The target was a glutaredoxin domain-containing protein from the Terrabacteria group.

Target sequence: MTQDRGASLGLSEGIIIYGTDWCPDCIRARRFLDRNKVAYTWIDTDKDRLAEAFVRHSNNGKRIVPTILFPDGTILAEPSDQALAEKLELPE

Starting nanobody, numbered sequentially rather than by an antibody scheme: QLQLVESGGGLVQPGGSLRLSCEASGFTSNTIGMGWYRQAPGKQRELVAFIFTRGFILYADSVKGRFTISRDNAKNTVYLQMNSLRPEDTAIYYCATRSVGGTYNAESYYYWGKGTPVTVSS

All structures and binding changes described here were computational predictions, not experimental observations.

## Candidate 1: F56->N and E107->Y

The variant with F56->N in CDR2 and E107->Y in CDR3 was predicted to be a worse binder than the starting parent sequence. F56 had rested against target A53, F54 and H57, whereas E107 had only grazed target T41 and W42. The candidate could not be placed reliably on the target. Losing the aromatic packing was a plausible cause, although the two substitutions were not separated.

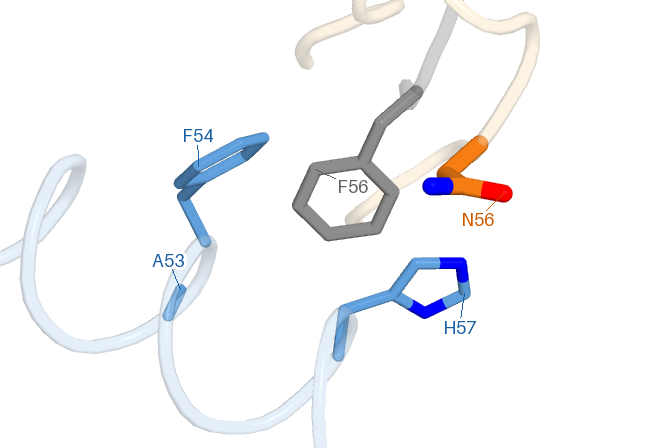
F56->N, with the old side chain in gray, the new one in orange, and target A53, F54 and H57 in blue. Only one of the repeated predictions is pictured each time, with dashes for its possible hydrogen bonds; the description keeps to bonds found in a majority of the models.

## Candidate 2: R98->Y

According to the model, R98->Y in CDR3 likely diminished binding. The arginine had packed against target I43 and formed a salt bridge with target D48. No dependable binding geometry emerged with tyrosine, possibly because a neutral ring could not replace the charge pair.

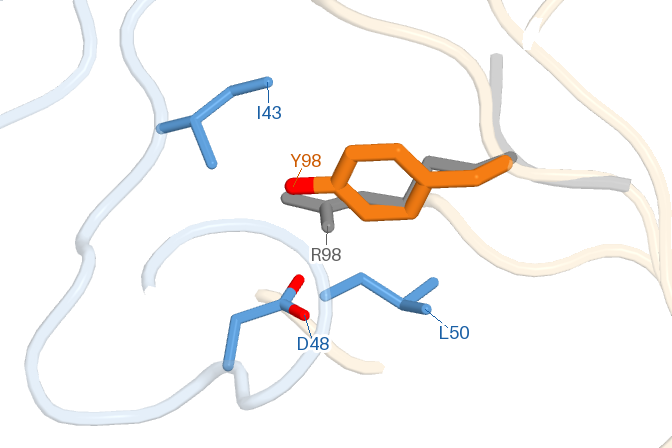
R98->Y, overlaid on the parent's pose, with target I43, D48 and L50.

## Candidate 3: Y104->P

Our calculations indicated that Y104->P in CDR3 was roughly neutral toward complex formation, and it was not retained. Tyrosine had hydrogen-bonded to target D34 and lain against D34, K37 and V38, while proline met only target A39. New contacts from binder T53 to the backbone of target G10, and from binder N76 to target L9, may have compensated.

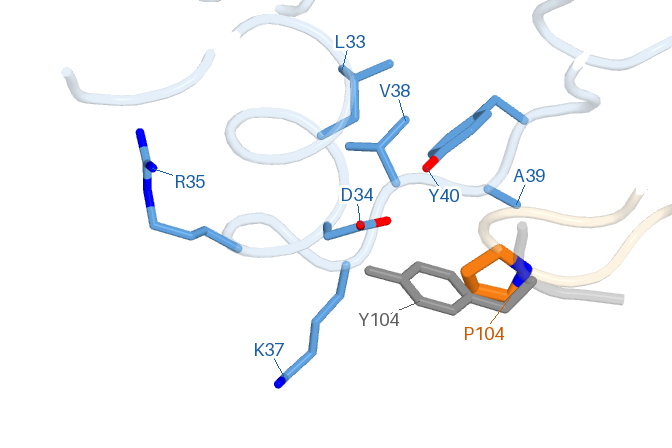
Y104->P beside target D34, K37, V38 and A39.

## Candidate 4: R54->Q

The CDR2 variant R54->Q was a better predicted binder than the parent sequence, which it replaced. Arginine had touched target L69 and hydrogen-bonded to the backbone of target F70. Glutamine gave up that bond, kept L69 and added target F54, suggesting that a shorter, uncharged side chain suited this hydrophobic patch.

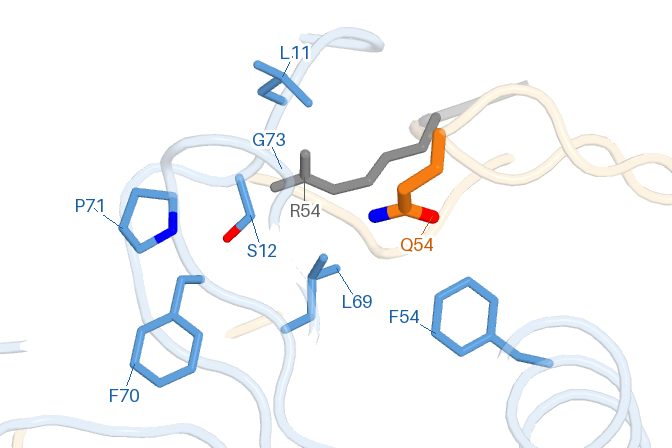
R54->Q near target F54, L69 and F70.

## Candidate 5: L58->Y and T103->G

In the model, L58->Y in CDR2 with T103->G in CDR3 likely had little effect on binding, and the parent sequence stood. Leucine had contacted target A53, and the larger tyrosine also reached R49 and L50. Binder position 103 remained at the fringe of target A39 and Y40. Losses elsewhere, including the hydrogen bond from binder Y110 to target D48, may have offset the added packing.

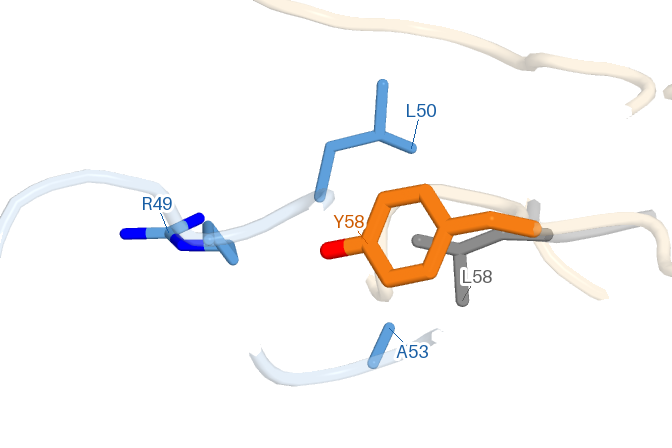
L58->Y with target R49, L50 and A53.

## Candidate 6: L58->Y

L58->Y alone was calculated to be about neutral toward complex formation, leaving the parent sequence unchanged. The ring added target R49 to the existing A53 contact, but binder Y110 again lost its bond to target D48, and binder T53 and Q54 lost some packing. The gain and losses appeared to cancel.

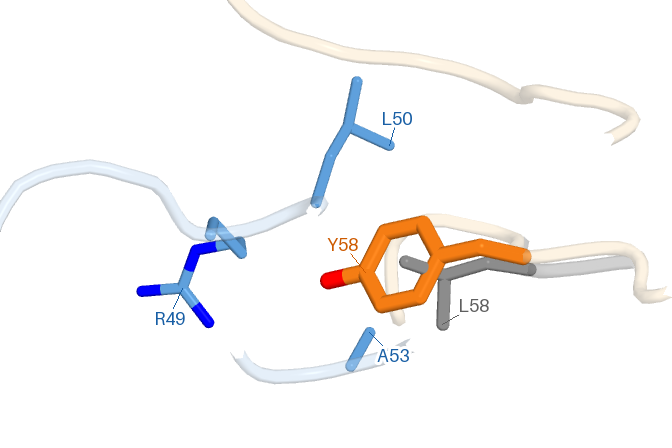
L58->Y as a single substitution beside target R49, L50 and A53.

## Candidate 7: R98->I and A106->I

The CDR3 variant with R98->I and A106->I was predicted to be a far worse binder than the parent sequence. It removed the charge that paired with target D48 and put a branched side chain where the binder backbone had hydrogen-bonded to that of target Y40. The model found no reliable arrangement for the complex. This was consistent with candidate 2, although either substitution could have contributed.

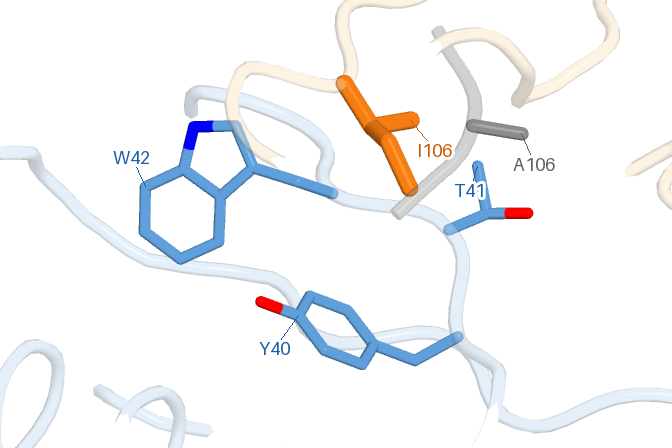
A106->I, overlaid on the parent's pose, with target Y40, T41 and W42.

## Candidate 8: L58->Y and V100->A

The model suggested that L58->Y together with V100->A in CDR3 likely enhanced binding, and both were carried forward. Y58 again met target R49 and A53. Valine had lain against I16 and T41 in the target's strands, and alanine kept only I16. Because L58->Y alone had been neutral, the gain pointed to V100->A, by itself or in combination, though the contacts did not show why a smaller residue helped.

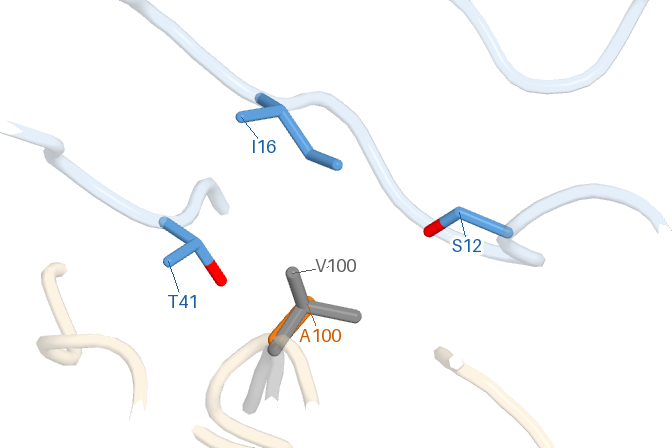
V100->A near target S12, I16 and T41.

## Candidate 9: E107->R

Our calculations indicated that E107->R favored complex formation, and this candidate became the parent sequence. Glutamate had scarcely reached target T41 and W42, whereas arginine settled against W42. Arginine's long chain and flat cationic group suit a tryptophan ring, which may have outweighed repulsion from nearby target R30.

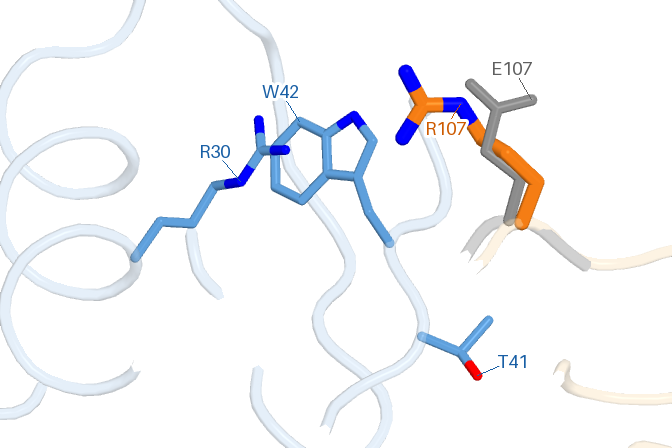
E107->R with target R30, T41 and W42.

## Candidate 10: Q54->T and G101->P

The variant with Q54->T in CDR2 and G101->P in CDR3 was modelled as a better binder than the parent sequence, and both substitutions were kept. Threonine, like glutamine, contacted target F54 and L69. Proline lost the glycine's backbone hydrogen bond to target T41 but may have stiffened the loop. Among other shifts, binder Y110 regained its bond to target D48, and binder I32 moved from target I16 to L50. Neither substitution could be credited individually.

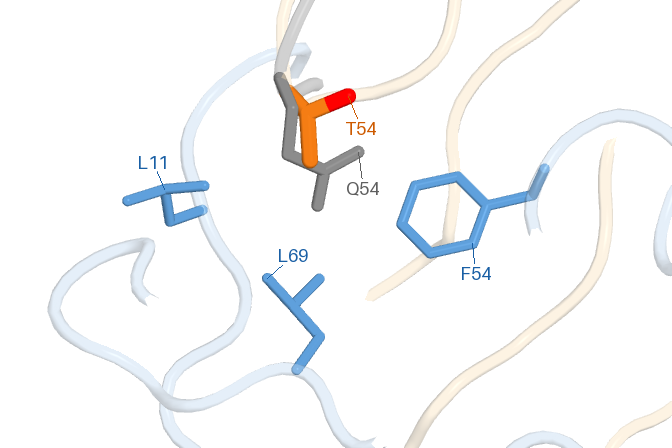
Q54->T beside target L11, F54 and L69.

## Candidate 11: F52->I and Y104->F

According to the model, F52->I in CDR2 with Y104->F in CDR3 likely diminished binding greatly. Both positions kept their partners, target L50 and F54 for the first and target K37, V38 and A39 for the second, so their contacts did not explain the drop. Elsewhere, binder Y110 lost its bond to target D48. The earlier tolerance of proline at 104 cast suspicion on removing the F52 ring, but this was not tested alone.

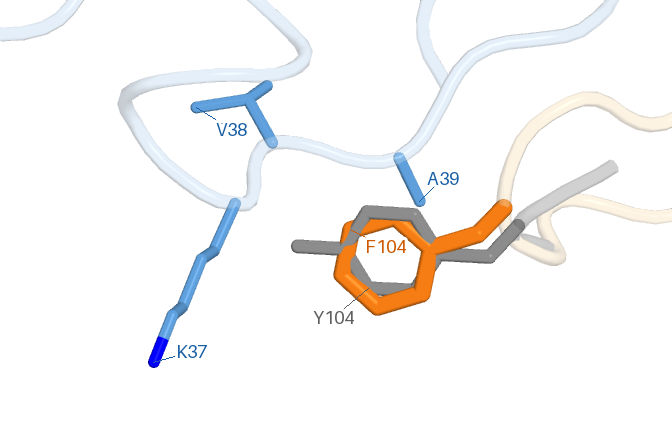
Y104->F with target K37, V38 and A39.

## Candidate 12: F56->H

F56->H was calculated to strongly disfavor complex formation. Phenylalanine had covered A53, F54 and H57 on a target helix, while histidine retained only H57, to which it also hydrogen-bonded. That polar bond apparently could not replace the hydrophobic packing, a reading that also fitted the asparagine in candidate 1.

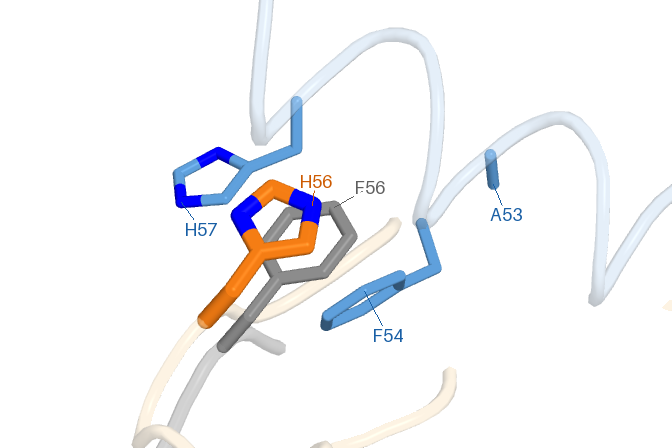
F56->H beside target A53, F54 and H57.

## Candidate 13: G26->Y and N30->R

The CDR1 variant with G26->Y and N30->R was expected to be a worse binder than the parent sequence. Position 26 made no lasting target contact in either form. At position 30, packing against target S12 gave way to a salt bridge with target E13. CDR3 gained backbone bonds to target Y40, but binder I32, L47 and Y104 lost packing, which may have cost more than the polar contacts returned.

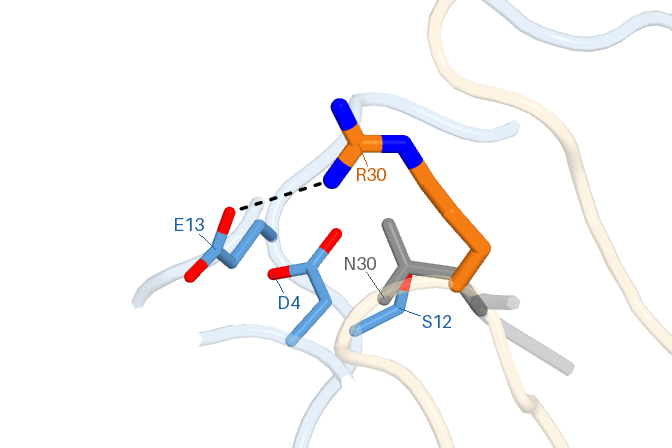
N30->R near target D4, S12 and E13.

## Candidate 14: S99->T

The model suggested that S99->T in CDR3 likely had no appreciable effect on binding, and it was not adopted. Both residues only brushed target T41, so the added methyl group seemingly had little to engage.

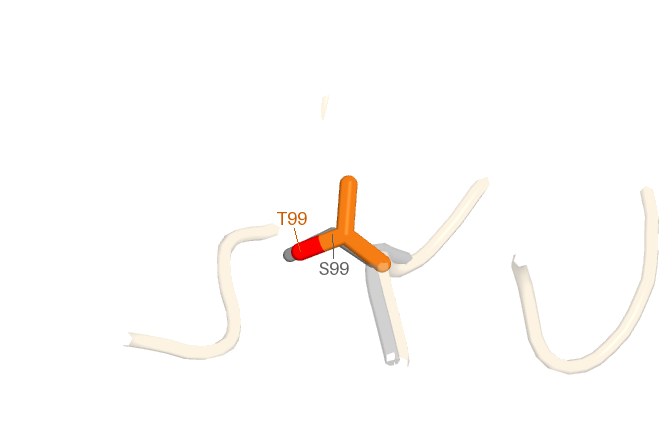
S99->T, with no target residue close enough to be drawn.

## Candidate 15: T28->L

Our calculations indicated that T28->L in CDR1 was essentially neutral toward complex formation, and it too was set aside. Threonine had skimmed target D4, and leucine made similarly marginal contact with A7, S8 and L9 in the same loop. A new hydrogen bond from binder N30 to the backbone of target E13 brought no evident advantage.

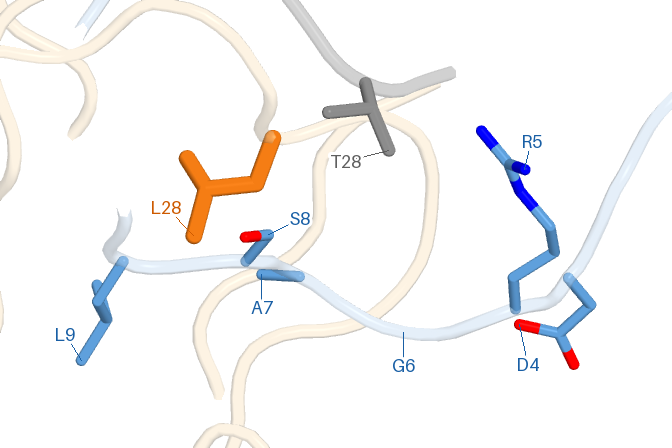
T28->L alongside target D4, A7, S8 and L9.

## Candidate 16: Y104->R and S108->N

The CDR3 variant with Y104->R and S108->N was a far worse predicted binder than the parent sequence. Arginine kept target A39 but exchanged K37 and V38 for D34 and Y40, while asparagine pressed against target I43, which serine had hardly reached. Binder I32, L47 and A100 all lost packing. Repulsion from target K37 might have displaced the loop, although the effects of the two substitutions were not resolved.

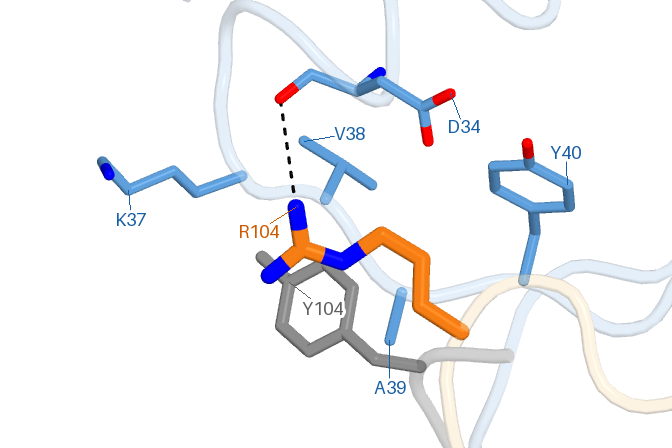
Y104->R with target D34, K37, V38, A39 and Y40.

## Candidate 17: T54->Y and R98->H

In the model, T54->Y with R98->H likely weakened binding by a large margin. Tyrosine kept target L69 but traded target F54 for G73. Histidine, shorter than arginine and mostly uncharged, lost the salt bridge to target D48 and nearly all contact with I43. The result matched the other replacements of R98, though the bulkier residue at 54 may also have mattered.

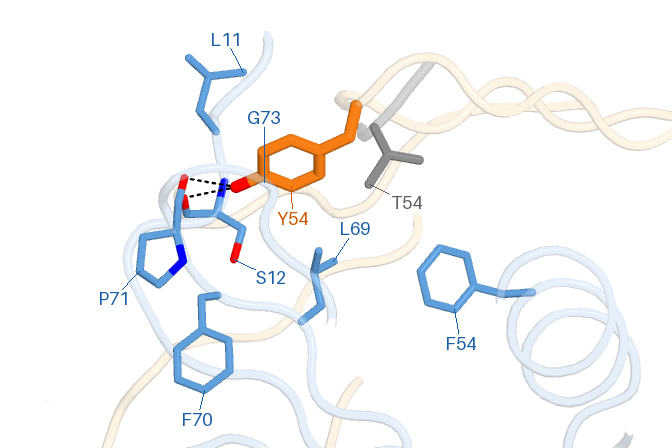
T54->Y near target F54, L69 and G73.

## The preferred design

Candidate 10 was the best design overall and was predicted to bind far better than the starting nanobody, with a confidently modelled interface. It carried R54->T (by way of glutamine), L58->Y, V100->A, G101->P and E107->R.

Final sequence: QLQLVESGGGLVQPGGSLRLSCEASGFTSNTIGMGWYRQAPGKQRELVAFIFTTGFIYYADSVKGRFTISRDNAKNTVYLQMNSLRPEDTAIYYCATRSAPGTYNARSYYYWGKGTPVTVSS

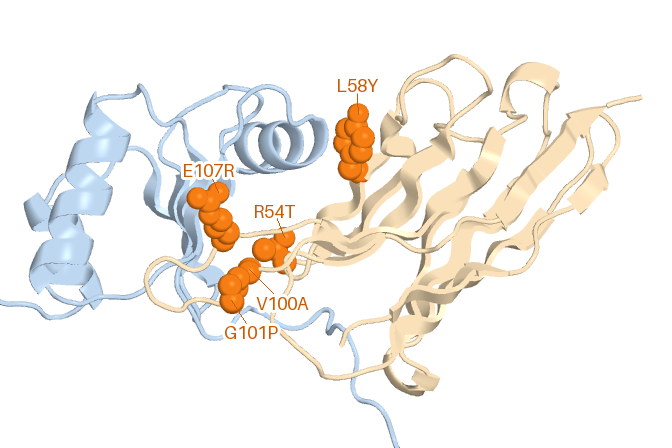
The final complex, with the target in pale blue, the binder in pale orange, and side chains differing from the start as orange spheres.

The predictions favored a binder that covered the target's helical face of L50, A53, F54 and H57 with the aromatic CDR2 residues F50, F52 and F56, supported by I32 and L47. They also favored arginine at binder position 98, paired with target D48, which binder Y110 hydrogen-bonded as well. Around this core, the preferred binders had a modestly sized, uncharged residue at 54, alanine at 100 and arginine at 107, although the packing of R107 against target W42 did not persist in the final model. Tyrosine at 58 and proline at 101 were accommodated, without evidence of an independent benefit.

The predictions argued against polar residues at binder position 56, against replacing R98, and against the pairs F52->I with Y104->F, Y104->R with S108->N, and G26->Y with N30->R. Substitutions at the peripheral positions 28 and 99 changed little, and a new hydrogen bond or salt bridge was not a dependable exchange for established hydrophobic packing.